Substitutions in a nanobody against an IPExxxVDY family protein

The surface covered by this nanobody is made mostly of beta strands, with a few loops alongside, on an IPExxxVDY family protein from Pasteurellaceae. It mixes exposed aromatic side chains with acidic ones. All structures and outcomes here are model predictions, and experiments might show different effects on binding.

The target sequence, possibly one domain of the protein: MKKFVGDINIFLNALGEKQGSNLILKAISIVATDFEVEYFECDNIQHTYFHFFKRGVDFVFSKNNDSEFLESIFFYVNKYNNEYYEYPFLEQLFLELDNKFTQNDLIVKFGKPEAYSDNWIRYSINNKYVHFEFNELKELSQITLFIK

The starting nanobody: QVQLVESGGGPVEAGGSLRLSCAASGRVPRTYIMAWFRQAPGKEREFLSVLKWRTGETSIADSVKGRFTMSRDPAKITVYLQMNGLKPEDTAVYYCAALWFFPPGDYSDESIYKDWGQGTQVTVSS

Numbering runs sequentially along each chain, without an antibody scheme. At the start, the binder's CDR1 loop lies over target E38, F40 and Y49, CDR2 reaches target Y76, Y84 and E133, and CDR3 spans from target C42 to W120 and F146. Every substitution is in the binder. Each trial is compared with the baseline, the best design up to that point.

Trial 1 combines R27M and P29F in CDR1, and predicted affinity decreases. In the baseline, R27 forms a salt bridge with target E38 and hydrogen bonds to the backbone of target Y39, while P29 rests against target F40 and Y49. The variant cannot be placed reliably, so its contacts are unknown, and either substitution could be responsible. Neither is kept.

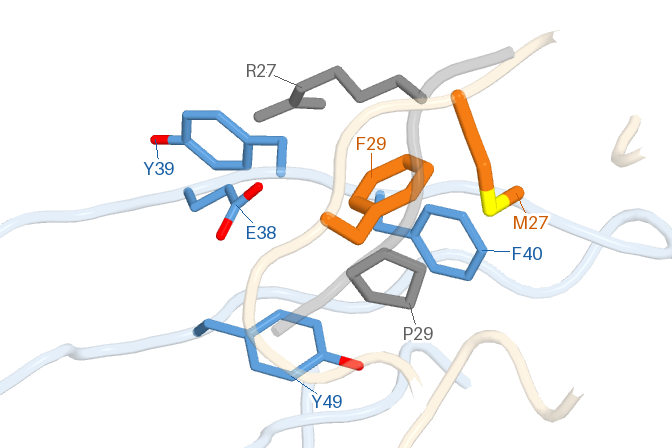
R27M and P29F near target E38, Y39, F40 and Y49, with old side chains in gray, new ones in orange and target residues in blue. Here and below, any dashes link polar atoms that lie close in one sampled model; some don't hold up in repeat predictions, and the text doesn't count them.

Trial 2 makes R27T alone, with essentially no change in predicted affinity. Threonine keeps the contact with target F40 but gives up the salt bridge to E38 and the hydrogen bond to Y39. Those polar links appear dispensable, perhaps because water competes for them. The baseline keeps R27.

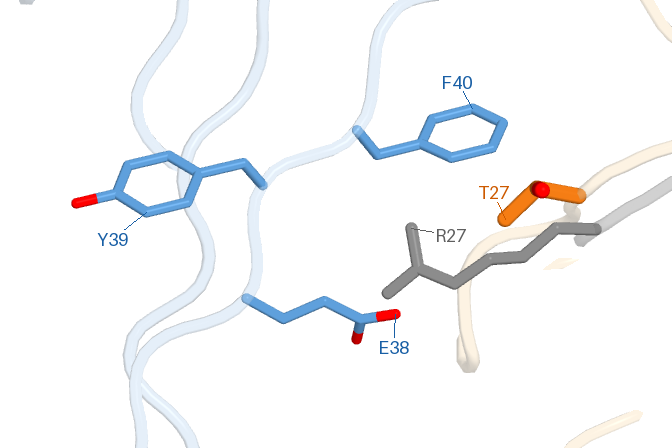
R27T with target E38, Y39 and F40.

Trial 3 places F101H in CDR3 and is computed to be about neutral. Phenylalanine lies against target E71, and histidine does the same while adding a hydrogen bond to it. A polar ring suits an acidic neighbor, but the new bond may only repay the cost of shedding water. F101 stays.

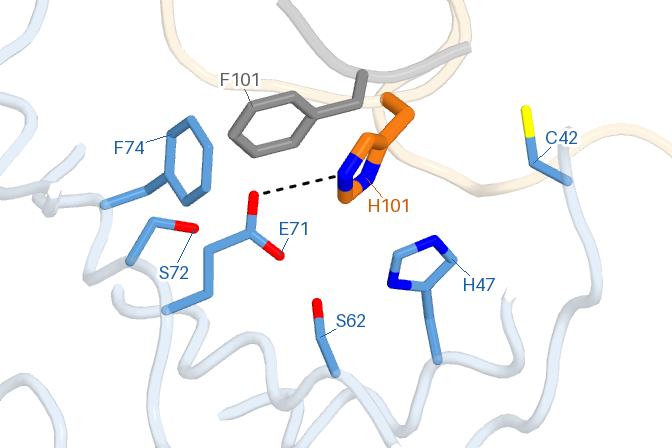
F101H with target E71, S72 and F74.

With R27D in CDR1 and R54K in CDR2, trial 4 leaves predicted affinity roughly level. D27 only grazes target F40. K54 still lies against target Y76 and Y84, but lacks arginine's salt bridge to D58 and hydrogen bond to Y76. Binder W100 gains contacts with target F40 and Y49, which may offset the losses. The pair is set aside.

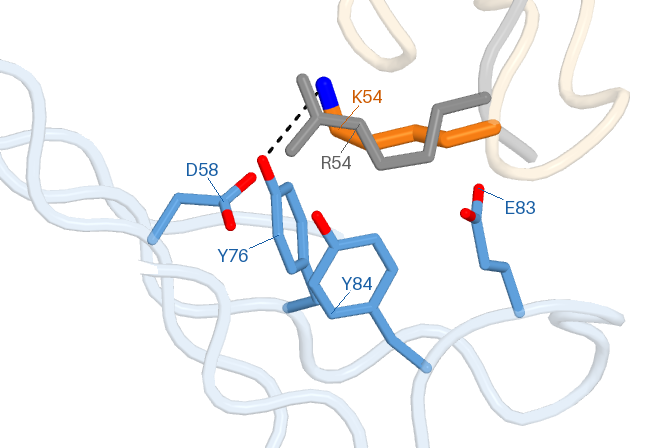
R54K with target D58, Y76, E83 and Y84.

In trial 5, the CDR3 substitution D106S is predicted to weaken binding. The aspartate makes only glancing contact with target S117 and W120, yet with serine no dependable pose emerges. Such light contact does not explain the result, though the carboxylate might help shape the loop. D106 is retained.

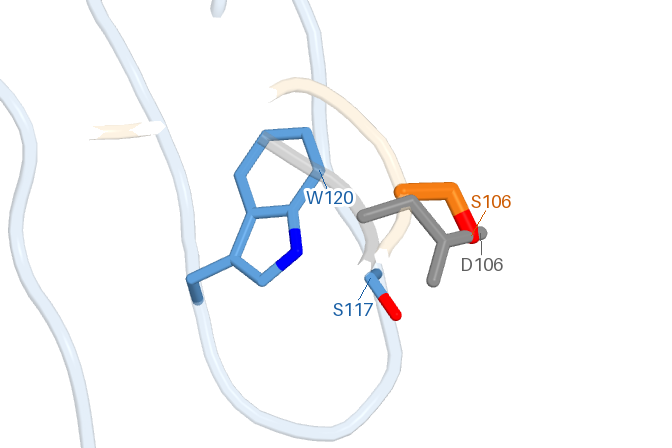
D106S with target S117 and W120.

Trial 6 makes F101T, and predicted affinity increases. Phenylalanine's contact with target E71 disappears, and threonine has no lasting contact of its own. Elsewhere, binder P103 meets target F146, D106 settles against target W120, and R54 trades its salt bridge with target D58 for a hydrogen bond to Q142. Since histidine was neutral here, removing the ring may be what lets CDR3 sit better. F101T enters the baseline.

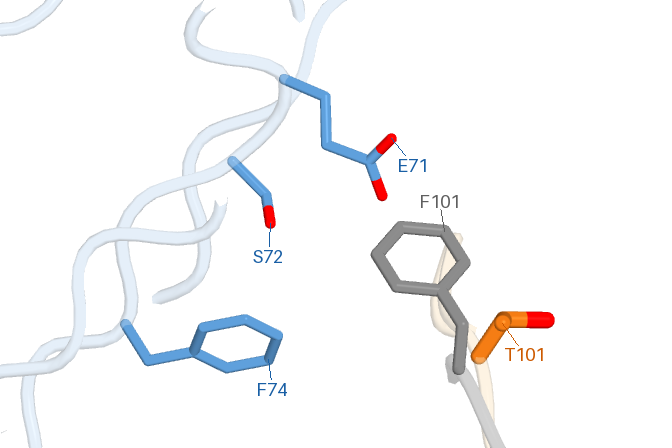
F101T with target E71, S72 and F74.

T55L, in CDR2, leaves predicted binding much the same in trial 7. Threonine touches target N81, and leucine extends this to Y76. Binder D106 meanwhile loses a hydrogen bond to target S117. Extra hydrophobic bulk seems to offer little net benefit beside this polar target loop, and T55 remains.

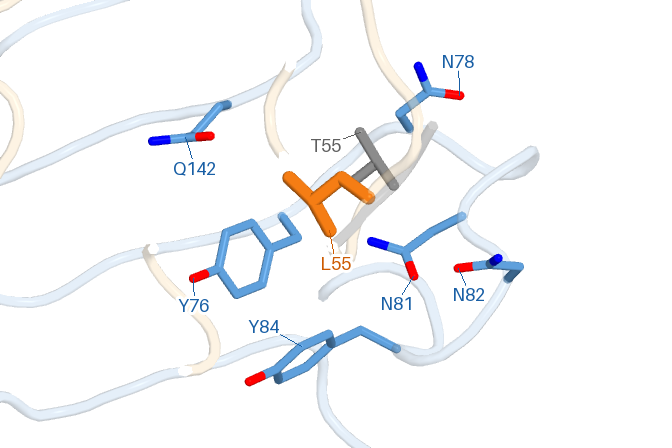
T55L with target Y76, N81 and N82.

Trial 8 pairs R27I with R30S in CDR1, and predicted affinity falls sharply. Baseline R30 lies along target H51 and F53 and forms a salt bridge with E83, a reach and charge that serine lacks. The variant has no trustworthy pose. Earlier tolerance at position 27 points toward the loss of R30, but neither substitution is tested alone. Both are dropped.

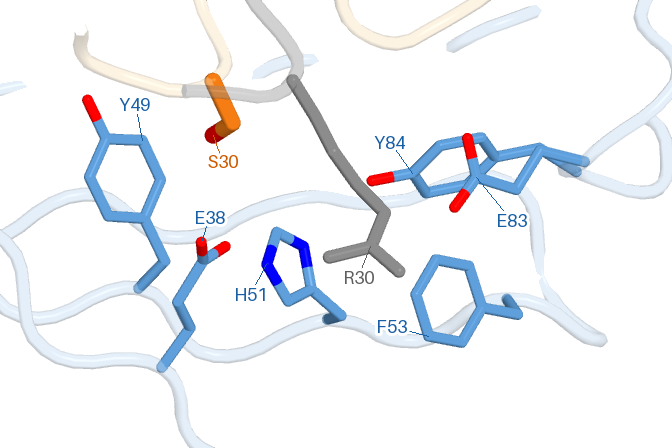
R30S with target E38, H51, F53 and E83.

Trial 9 introduces G105L in CDR3, which is computed to make little difference. Glycine just brushes target W120 and H131, whereas leucine lies against W120 and R122. However, binder F102 leaves target F74 and P104 leaves target H131, suggesting that the loop exchanges some contacts for others. G105 stays.

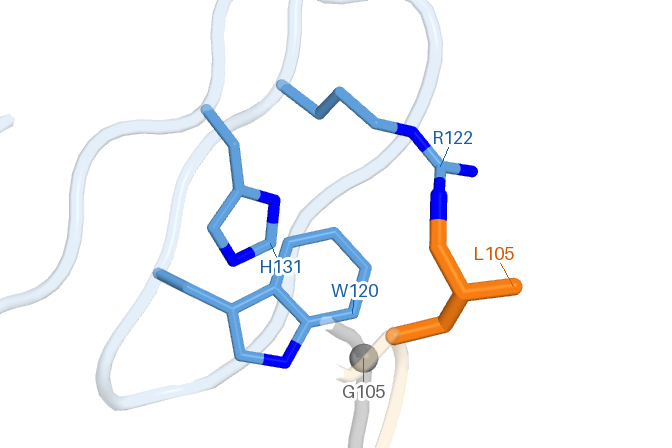
G105L with target W120, R122 and H131.

Trial 10 combines T55N in CDR2 with F102Y in CDR3 and is expected to be a much stronger binder. N55 touches target N81, as threonine did. The ring at position 102 moves from target F74 to T144 and F146, and CDR1 gains contacts with target Y49 and Y84. Asparagine plausibly suits the polar loop, and tyrosine a partly polar, partly aromatic patch, but their contributions cannot be separated. Both are carried forward.

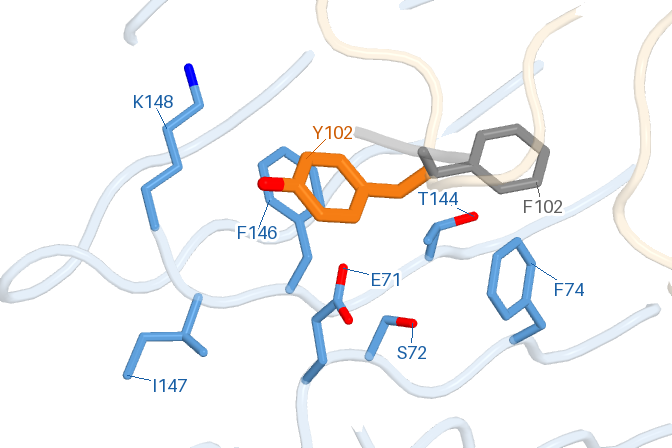
F102Y with target F74, T144 and F146.

Trial 11 makes P104L in CDR3, and predicted affinity rises. The proline's backbone hydrogen bonds to target R122, while leucine only skims R122 and K148 in this pose. These contacts do not account for the gain, although releasing proline's backbone constraint could help the loop. P104L joins the baseline.

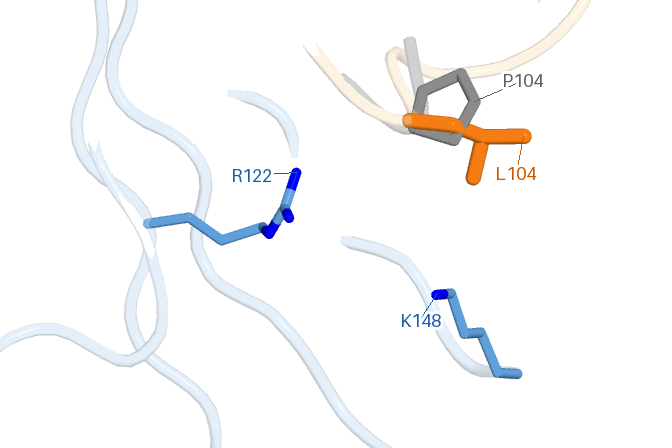
P104L with target R122 and K148.

E57Q in CDR2 and Y102S in CDR3, together in trial 12, are computed to be strongly unfavorable. E57 has only faint contact with target N78 and N135, while Q57 hydrogen bonds to Y80 and leans on N135. Y102, by now against target E71, S72 and F146, becomes a serine that scarcely reaches the surface. Losing the ring is the likelier cause, though the charge change at 57 may contribute. Neither is adopted.

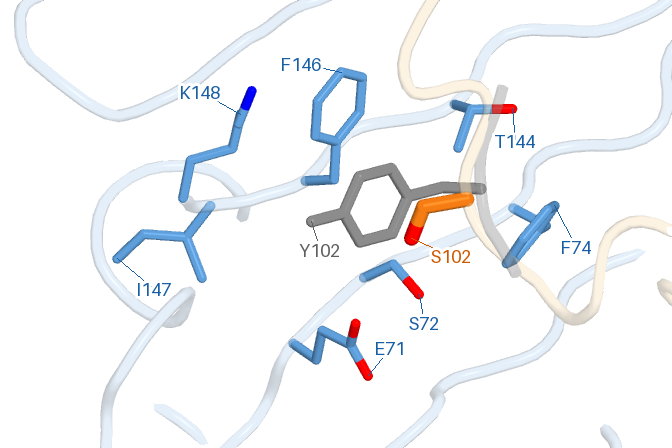
Y102S with target E71, S72, F74 and F146.

In trial 13, T31P in CDR1 brings a large decrease in predicted affinity. Threonine hydrogen bonds to target Y49 and fits against Y49 and F74, whereas proline holds no consistent contact. Binder R27 and R30 also lose partners, and Y32 takes over the contact with target F74. Proline lacks both a hydroxyl and a backbone NH, and probably displaces the loop. T31 is kept.

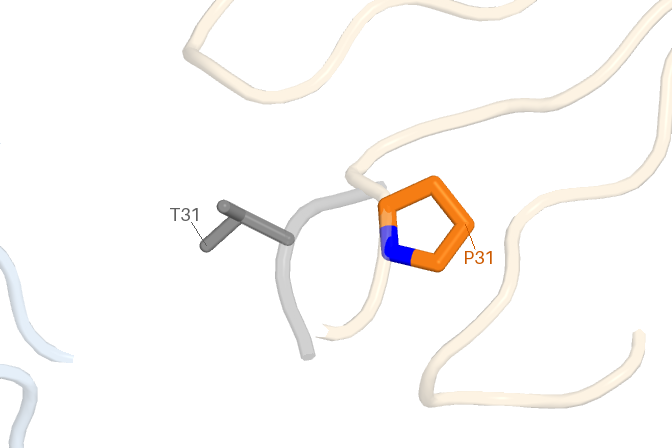
T31P with the earlier binder overlaid on the new pose and no target residue near enough to draw.

Trial 14 makes L99R in CDR3 and is predicted to strengthen binding. Neither side chain keeps contact with the target. Binder R30 gains target H51, W100 gains target Y49 and framework K65 forms a salt bridge with target E136, while Y102 leaves target E71 and F146. The effect is presumably indirect, through loop shape or attraction to an acidic surface. L99R becomes part of the baseline.

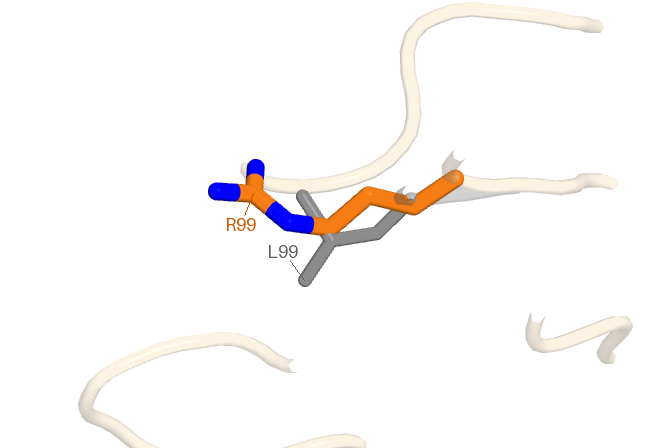
L99R, with no target residue near enough to draw.

With L104F in trial 15, predicted affinity decreases. In the current baseline, L104 nestles among target R122, Y129, H131, T144 and F146. Phenylalanine preserves the backbone hydrogen bond to R122, but its side chain touches K148 instead of that cluster. The rigid ring seems to fit less well than a branched aliphatic group, so L104 stays.

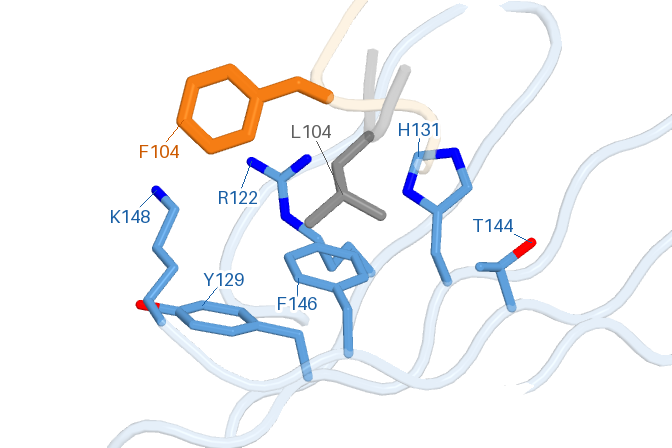
L104F with target R122, Y129, H131, T144, F146 and K148.

Trial 16 makes T31W in CDR1 and is expected to be a far weaker binder. Tryptophan, like threonine, touches and hydrogen bonds to target Y49, but it loses F74. Binder P29 also parts from target Y49, and E57 from target N78 and Y80. Taken with proline, this suggests that a hydrogen bond alone is insufficient and that threonine's compact fit matters. T31 remains.

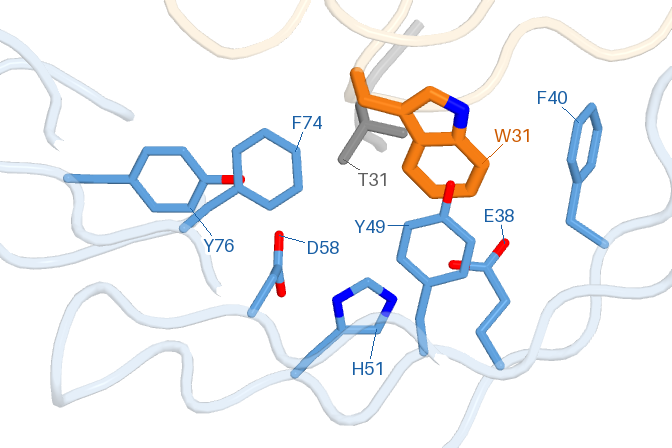
T31W with target Y49, H51 and F74.

R54L in CDR2, trial 17, makes predicted affinity fall steeply. Leucine lies against target Y76 and Y84 just as arginine does, although binder R30, T31 and E57 each lose contact elsewhere. Lysine was tolerated in trial 4, alongside R27D on an earlier baseline. A long cationic side chain may therefore be needed, perhaps for cation-pi attraction to the tyrosines. R54 is retained.

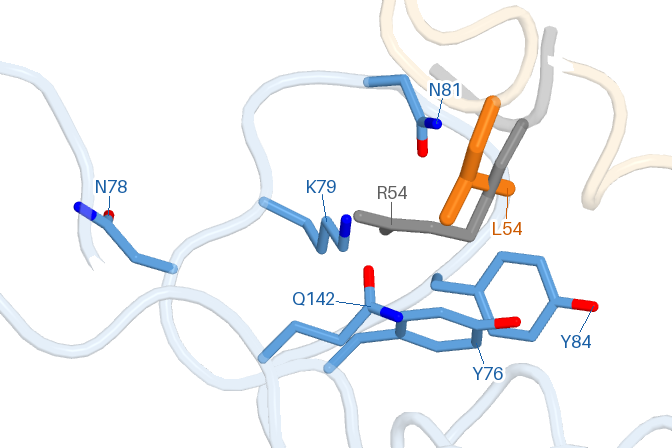
R54L with target Y76 and Y84.

Trial 18 makes P29F alone, and it is computed to be highly unfavorable. Proline sits against target F40 and Y49, while phenylalanine finds no stable partner. Neighboring R27, R30 and T31 lose contacts too, suggesting that proline's small, rigid ring positions CDR1. The same substitution could explain trial 1. P29 stays.

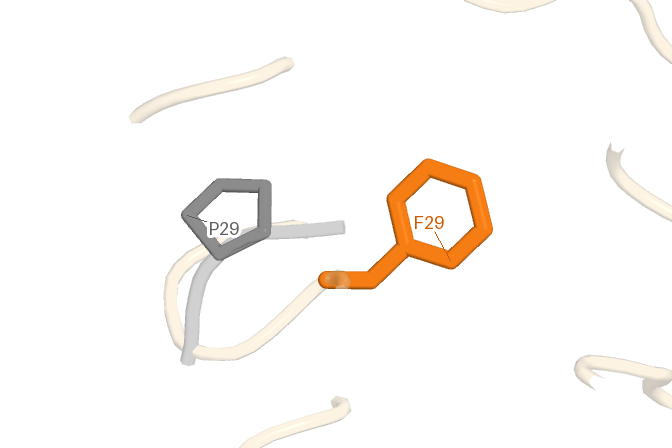
P29F with the earlier binder overlaid on the new pose and no target residue near enough to draw.

The best design comes from trial 14 and carries T55N, L99R, F101T, F102Y and P104L. It has a confidently modelled interface and is predicted to bind much more strongly than the start.

Its sequence is: QVQLVESGGGPVEAGGSLRLSCAASGRVPRTYIMAWFRQAPGKEREFLSVLKWRNGETSIADSVKGRFTMSRDPAKITVYLQMNGLKPEDTAVYYCAARWTYPLGDYSDESIYKDWGQGTQVTVSS

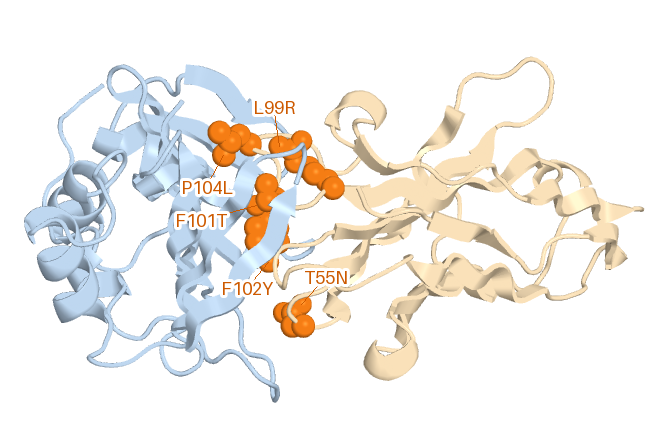
The final complex, with the target in pale blue, the binder in pale orange and side chains that differ from the start as orange spheres.

Against this target, the predictions favor a CDR1 with compact P29 and T31 on target F40, Y49 and F74. They probably also favor long, positive R30, which crosses target H51, F53 and Y84 and pairs with E38 and E83. In CDR2, they favor a cationic residue at 54 against target Y76 and Y84, and are compatible with polar N55 beside target Y80 and N82.

In CDR3, the favored arrangement has an aromatic residue at 102, here tyrosine on target F74, Y76 and Q142, and leucine at 104 in the patch around target Y129, H131 and F146. D106 ends up hydrogen bonded to target S117 and W120. Arginine at 99 and small threonine at 101 appear to help without lasting target contact. Binder W100 on target C42, H47, Y49 and V60, K52 and Y107 on target E133, and S59 and K65 on target E136 also carry the modelled interface, but are untested.

The predictions argue against phenylalanine at 29 or 104, proline or tryptophan at 31, leucine at 54 and serine at 106, and less certainly against serine at 30 or 102. Position 27 tolerates losing its salt bridge, and leucine at 55 or 105 adds local contact with no clear predicted benefit.